# Designing an antibody against FeoA

The target is subunit A of the ferrous iron transporter FeoAB from Gammaproteobacteria.

Target sequence: MTSQPLNSIPVGHKVRLNAIQGGRQLTRRLLALGISLGSEFEVINHRDHGVVVAREQNRVALGSGIASKLSVELLD

Starting antibody Fv, numbered sequentially along each chain: VH: EVQLQQSGVELVRAGSSVKMSCKASGYTITDHATNWVKQRPGQGLEWIGYNYAGFNLITYNEKFKGKTTLTVDKSSNTAYMQLRSLTSEDSAVYFCARLRPTYTDNSIDYWGQGTTLTVSS VL: DIQMTQIPSSLSASLGDRVSISCRASQDILGELNWYQQKPDGTIKLLIYFADKLYSGVPSRFSGSGSGTDYSLTISNLEQEDIATYFCQQDFSNPLTFGGGTKLEIK

This is the structural model for those sequences.
Amino acid sequence: MTSQPLNSIPVGHKVRLNAIQGGRQLTRRLLALGISLGSEFEVINHRDHGVVVAREQNRVALGSGIASKLSVELLD
Amino acid sequence: EVQLQQSGVELVRAGSSVKMSCKASGYTITDHATNWVKQRPGQGLEWIGYNYAGFNLITYNEKFKGKTTLTVDKSSNTAYMQLRSLTSEDSAVYFCARLRPTYTDNSIDYWGQGTTLTVSS
Amino acid sequence: DIQMTQIPSSLSASLGDRVSISCRASQDILGELNWYQQKPDGTIKLLIYFADKLYSGVPSRFSGSGSGTDYSLTISNLEQEDIATYFCQQDFSNPLTFGGGTKLEIK
């Protein structure tokens, strides 16, 4: 299936991160937040200009620019 | 070869609307976000928004949200931007541009030639 | 909104010179910074993405650097075809925003 940007995923769906469409500085920051290729997480909420995701027991708020750079595949 | 061909010069009256086109060739328009950018003399470049039609995802700069409507006609491989309630402040060159959603590159890589809009009183 | 401040606004240099253009973001953009060239006829092309990555087909005399809030574009060995206006642009946060531009002239 074709990957799609994270900010296009409806609330309640689980996804796997297939690509980070950003540079090495952004990629390092995401890794520090526990977000790397192959990470699986659930979209919990869409808020103004961003997305909140959950991975295990952690929640991460991602701005809309960053969310659009995360290419994911649906797991459902 | 990737190309974005924009509609020609528009001369329109204040208070009216205009709809500009951006025809993509060399790629399928739904596979990429199409960005729109305004350039006024002496004011640089302003991002209007994008339409990622393959995912029904349209994002506007809040500044332009009530002024503009972005659409895509998948059958003609063409993106459109409509501007309404035109004033002299809308006189500018408007560009469409492709976002490159590949694994290694996520940047605006191809730009149309621009459409010049002149709003007369 | 992230404001992008570009310095200088205009620049005059000789063929073969090395010039640098500065771009400052109002907040950390983690290197999510692009550089564009707008030729006198109005056409716009991508030069640099991710702050320091050279876009395919762009001459190696163009280079970018920076992190955090401070970025620069360097053009070495200026050629006649480098007459253009140069813009930085961040894509870290919506709305996408551009610097005010630097008009480069060859004297």

All structures and binding effects here are computed predictions, not measurements.

## Mutant 1

VH Y103 packs on target A19 and forms a backbone hydrogen bond with Q21; VL G31 grazes Q25. What does VH Y103L + VL G31Q do?

Result: Predicted affinity falls sharply, and no reliable pose emerges. Glutamine may crowd a spot suited to glycine, though either substitution could be responsible.

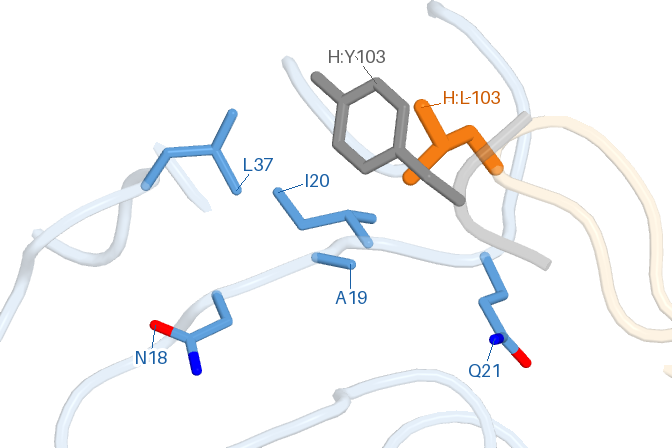
VH Y103L near target A19 and Q21, with the old side chain gray, the new one orange and target residues blue. These views use one predicted model apiece and draw its polar contacts as dashes; the text goes by what most predictions agree on, which may be fewer bonds.

## Mutant 2

VL F50 lies against target G22 and G23, and VL N94 hydrogen-bonds to S64. How does VL F50Y + N94R fare?

Result: The pair is predicted to weaken binding greatly, leaving the pose uncertain. The added hydroxyl or the long, charged arginine may fit poorly.

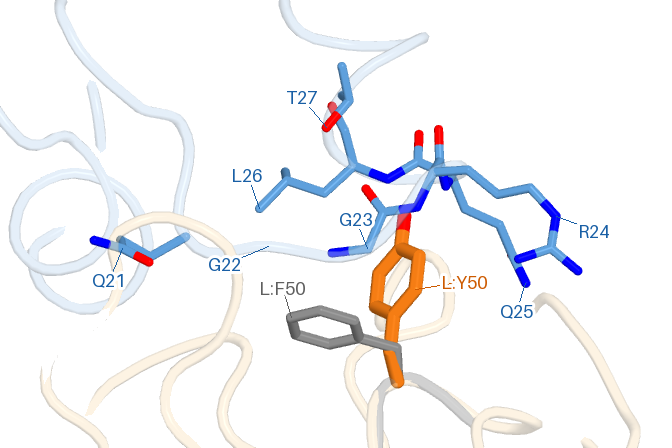
VL F50Y overlaid on the earlier pose, near target G22 and G23.

## Mutant 3

VH P101 brushes target Q21. VL F50 covers G22 and G23, while VL D52 forms a salt bridge with R24, close to the like-charged VL K53. What follows from VH P101Q + VL F50Q + D52Y + K53D?

Result: The set is expected to reduce affinity. VH Q101 and VL Q50 retain the old contacts, VL Y52 hydrogen-bonds to target Q25, and VL D53 finds no steady partner. Losing the salt bridge probably hurts, as may losing the VH T102 bond to Q21 and VH Y103 packing on A19.

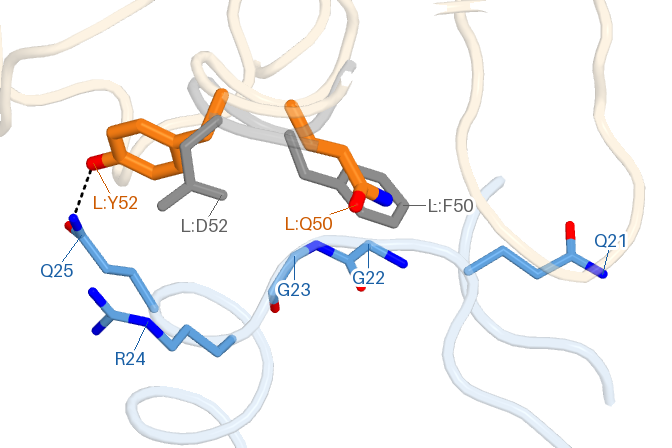
VL F50Q + D52Y near target G22, G23, R24 and Q25.

## Mutant 4

VH Y103 contacts target A19 and Q21, and VH N106 packs on Q21. VL L30 rests on Q25, L26 and R29, and VL F50 on G22 and G23. What happens with VH Y103M + N106S + VL L30H + F50L?

Result: This is predicted to diminish binding severely, with no dependable pose. Polar histidine may suit target L26 poorly, and leucine lacks a flat face for the glycines.

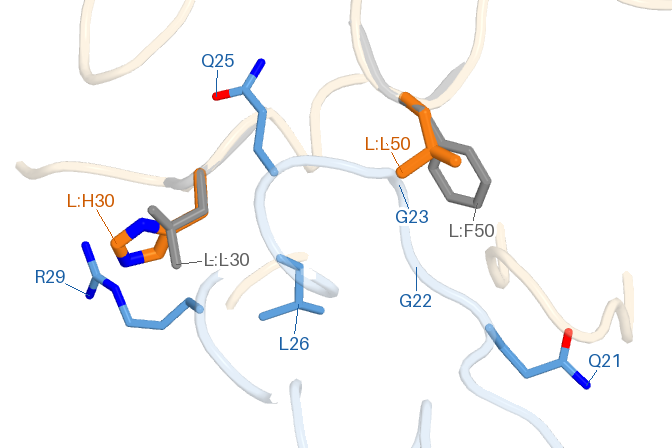
VL L30H + F50L overlaid on the earlier pose, near target G22, G23, L26 and R29.

## Mutant 5

VH P101 lightly touches target Q21, and VH N106 packs against it. What is the effect of VH P101S + N106F?

Result: Predicted affinity falls steeply, and the pose is unresolved. Phenylalanine may be too bulky for this polar spot.

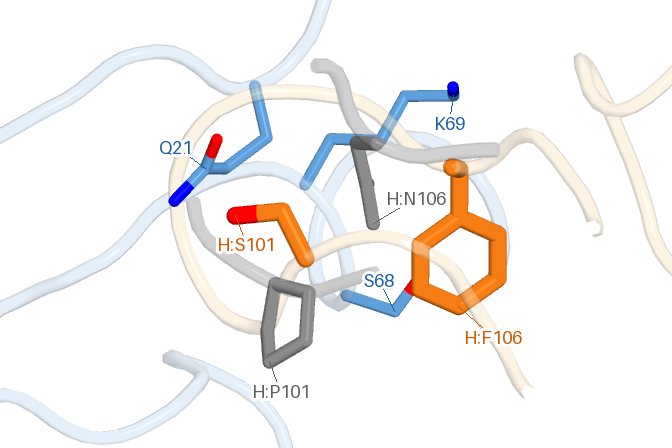
VH P101S + N106F overlaid on the earlier pose, near target Q21, S68 and K69.

## Mutant 6

VH Y103 meets target A19 and Q21. VL F50 packs on G22 and G23, VL F92 packs on I66, and VL N94 bonds to S64. How does VH Y103L + VL F50W + F92M + N94S compare?

Result: It is expected to reduce affinity greatly. Several contact sites change together and no trustworthy pose results, so the cause is unclear.

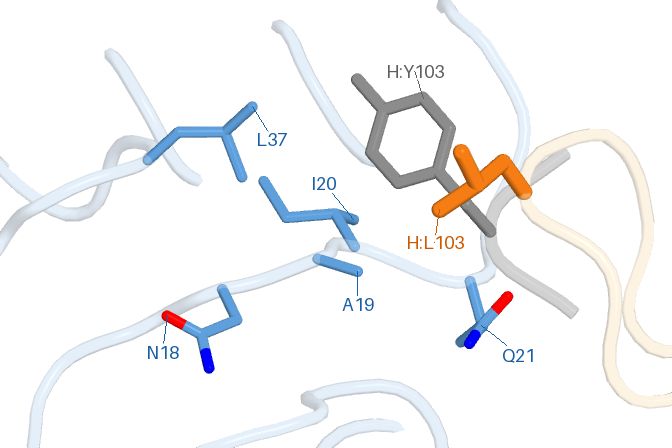
VH Y103L overlaid on the earlier pose, near target A19 and Q21.

## Mutant 7

VH F55 packs on target Q4 and P5. VL G31 skims Q25, VL F50 covers G22 and G23, and VL N94 bonds to S64. What does VH F55P + VL G31Y + F50H + N94L bring?

Result: Predicted affinity falls far below the running best, without a credible pose. Proline removes an aromatic surface and may distort CDR-H2.

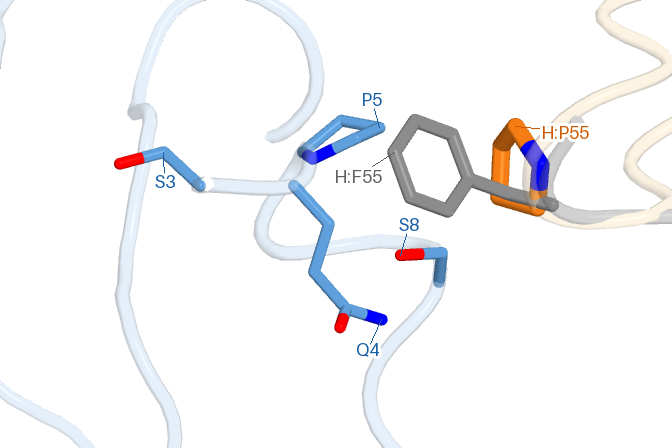
VH F55P overlaid on the earlier pose, near target Q4 and P5.

## Mutant 8

VH Y103 contacts target A19 and Q21. VL D52 and D91 form salt bridges with R24 and K69, respectively, and VL S93 grazes G65. What about VH Y103N + VL D52Y + D91G + S93G?

Result: The combination is predicted to weaken binding drastically and yields no reliable pose. Removing acidic partners for the target's positive charges is a plausible cause.

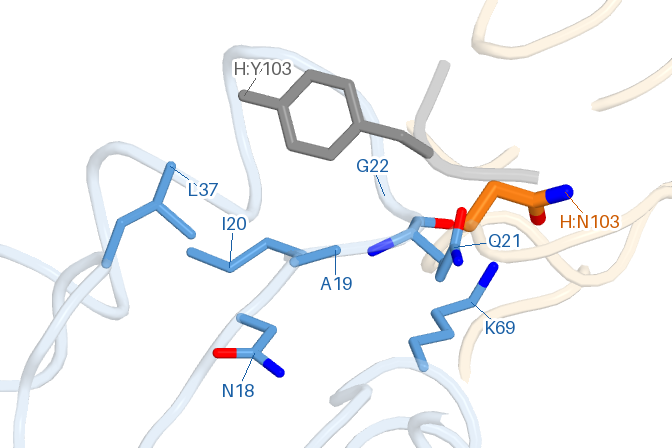
VH Y103N overlaid on the earlier pose, near target A19 and Q21.

## Mutant 9

VH T102 has a backbone hydrogen bond with target Q21, on which VH N106 packs. How does VH T102S + N106V perform?

Result: The pair is predicted to diminish binding markedly, leaving the pose in doubt. The contacts do not explain so large an effect.

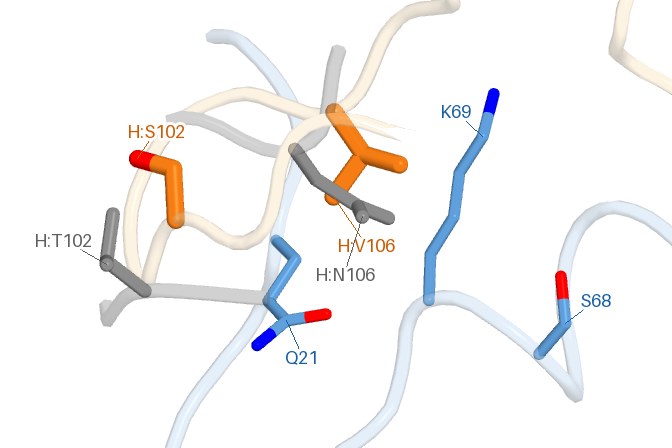
VH T102S + N106V near target Q21, S68 and K69.

## Mutant 10

VH T102 bonds to target Q21, and VL N94 to S64. What comes of VH T102D + VL N94L?

Result: Predicted affinity again falls sharply, with no settled pose. Leucine's side chain cannot hydrogen-bond, and aspartate may disturb CDR-H3.

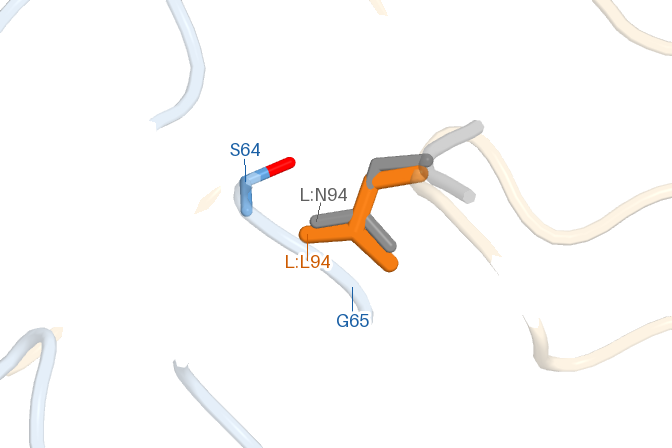
VL N94L overlaid on the earlier pose, near target S64 and G65.

## Mutant 11

VH P101 only brushes target Q21, while VL F92 packs on I66. What does VH P101W + VL F92I do?

Result: The pair is predicted to strengthen binding and becomes the running best. VH W101 packs on target Q4, P5, Q21 and S71, probably filling unused space. VL I92 keeps the I66 packing and adds a hydrogen bond between their backbones, while VH N106 gains one to the S68 backbone. Either substitution may supply the benefit.

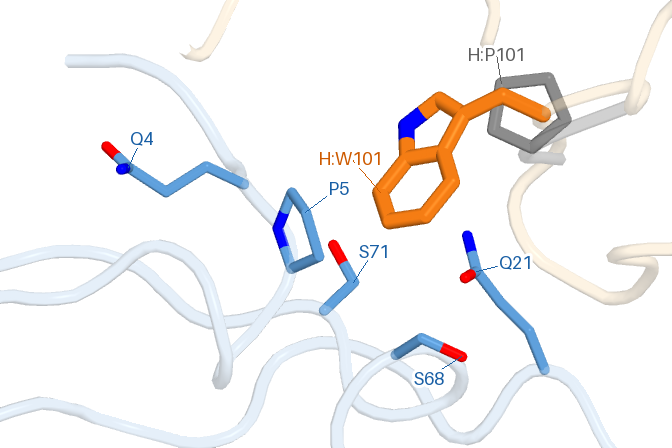
VH P101W near target Q4, P5, Q21 and S71.

## Mutant 12

VH A33 has no steady target contact, and VL N94 hydrogen-bonds to target S64. How does VH A33Y + VL N94Y change the running best?

Result: It is expected to enhance affinity, and both substitutions carry forward. VL Y94 packs on target H49, S64 and G65, with a backbone hydrogen bond to S64 and another bond to S68. Tyrosine's pairing of a ring and a hydroxyl plausibly suits this small-residue, polar patch.

VH Y33 only grazes target P5, N7 and S68, but VH L57 now packs on N7 and S8, and VH W101 bonds to the S68 backbone.

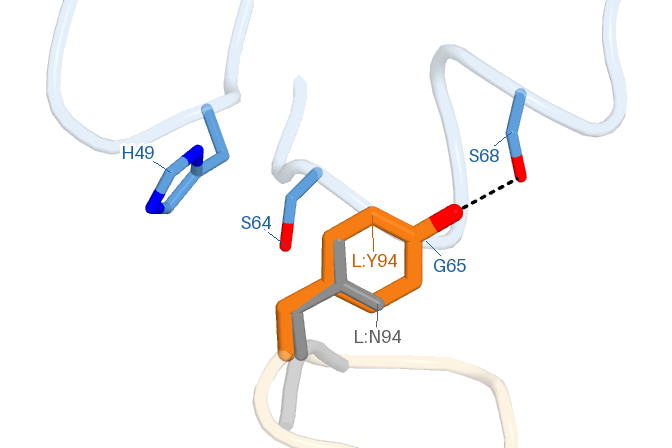
VL N94Y near target H49, S64, G65 and S68.

## Mutant 13

VH Y52 packs on target P5, VH L57 on N7 and S8, and VL F50 on Q21 through G23. VL I92 packs on I66 and shares a backbone bond with G65. What follows from VH Y52K + L57E + VL F50W + I92R?

Result: Predicted affinity falls heavily, and no convincing pose remains. Placing charges at uncharged packing sites probably costs, and tryptophan may be oversized.

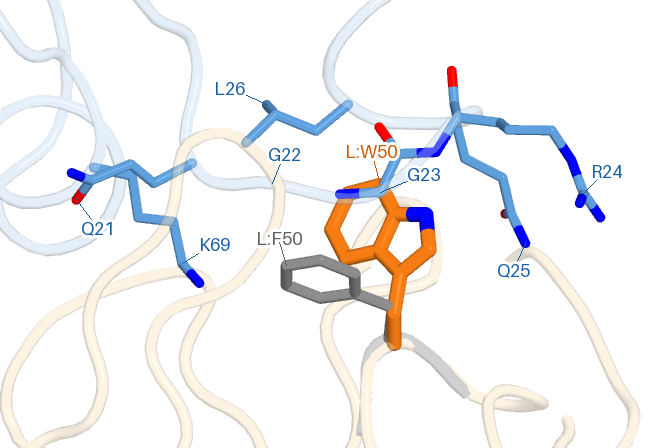
VL F50W overlaid on the earlier pose, near target Q21, G22 and G23.

## Mutant 14

VH R100 and VL K53 now lack steady target contacts. VH Y103 packs on target N18 and A19 and bonds to the N18 backbone. VH N106 packs on Q21 and K69 and bonds to Q21 and the S68 backbone. How does VH R100G + Y103T + N106S + VL K53E fare?

Result: The set is predicted to boost binding and becomes the running best. VL E53 forms a salt bridge with target R24, and VH T103 retains A19 packing. VH G100 and S106 make no steady contact, and VH W101 loses its bonds to Q21 and S68. Better charge matching may outweigh these losses, although no substitution is tested alone.

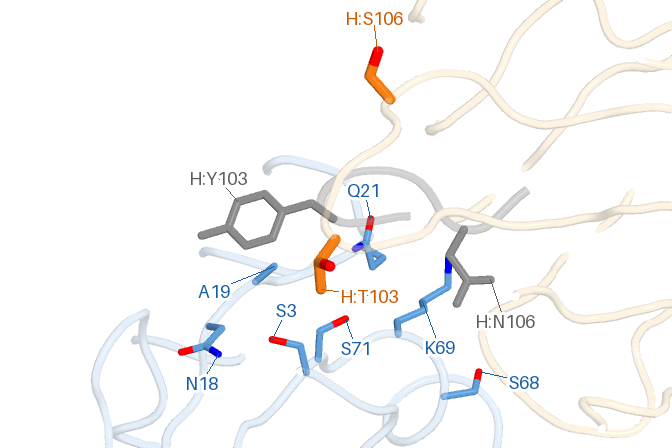
VH Y103T + N106S near target N18, A19, Q21, S68 and K69.

## Mutant 15

VH Y50 grazes target N7, VH F55 packs on Q4, P5 and S8, and VH L57 on N7 and S8. VL I92 packs on I66 and shares backbone bonds with G65 and I66. What happens with VH Y50E + F55W + L57I + VL I92L?

Result: This is expected to reduce affinity substantially. VH E50 has no steady contact, VH W55 trades target S8 for T2, and VH I57 shifts to P5. VL L92 still packs on I66 but loses the backbone bonds, and VL F50 loses Q21. Even similar side chains seem to disturb the fit.

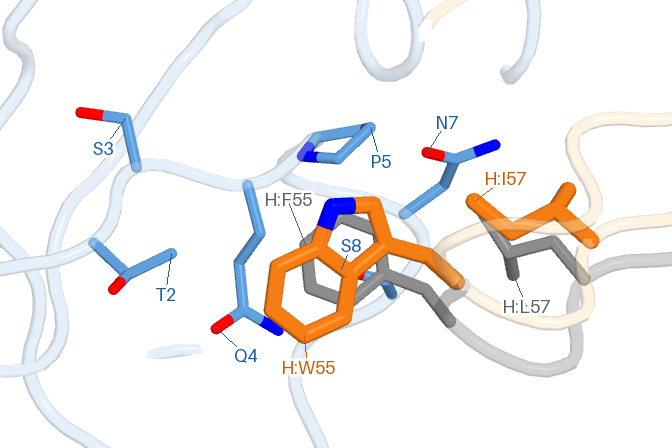
VH F55W + L57I near target T2, Q4, P5, N7 and S8.

## What the target wants

The overall best is mutant 14, with a confidently modelled interface and predicted affinity far above the start. It carries VH A33Y + R100G + P101W + Y103T + N106S and VL K53E + F92I + N94Y.

Final sequence: VH: EVQLQQSGVELVRAGSSVKMSCKASGYTITDHYTNWVKQRPGQGLEWIGYNYAGFNLITYNEKFKGKTTLTVDKSSNTAYMQLRSLTSEDSAVYFCARLGWTTTDSSIDYWGQGTTLTVSS VL: DIQMTQIPSSLSASLGDRVSISCRASQDILGELNWYQQKPDGTIKLLIYFADELYSGVPSRFSGSGSGTDYSLTISNLEQEDIATYFCQQDISYPLTFGGGTKLEIK

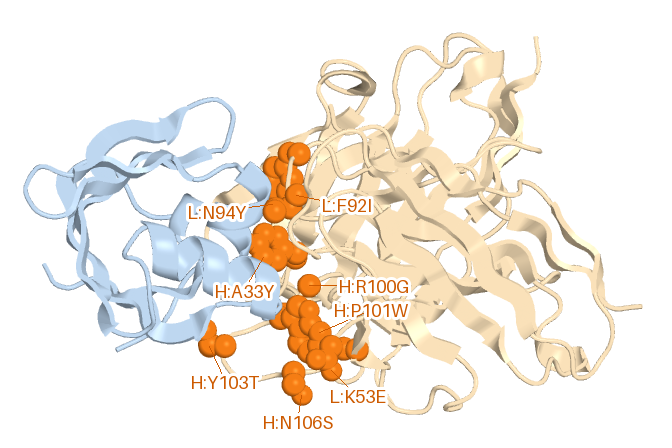
The final complex, with the target pale blue, the binder pale orange and side chains that differ from the start as orange spheres.

The predictions favor acids facing the target's positive charges: VL D52 and E53 at R24, VL D28 at R29, and VL E32 and D91 at K69.

They also favor aromatic and hydrophobic packing: VH Y52, F55 and L57 along target Q4 to S8, VH W101 on Q21, VL F50 over G22 and G23, and VL L30 on L26. VL I92 and Y94 combine packing with hydrogen bonds along target S64 to S68, where VH Y33 also bonds. Backbone bonds link VH T102 to target Q21 and VL G31 and G66 to Q25. Small residues can suffice at VH 103 and 106.

The predictions argue against removing those acids, charging the packing sites, enlarging VL G31 or replacing VL F50, though each caution rests on substitutions made in combination.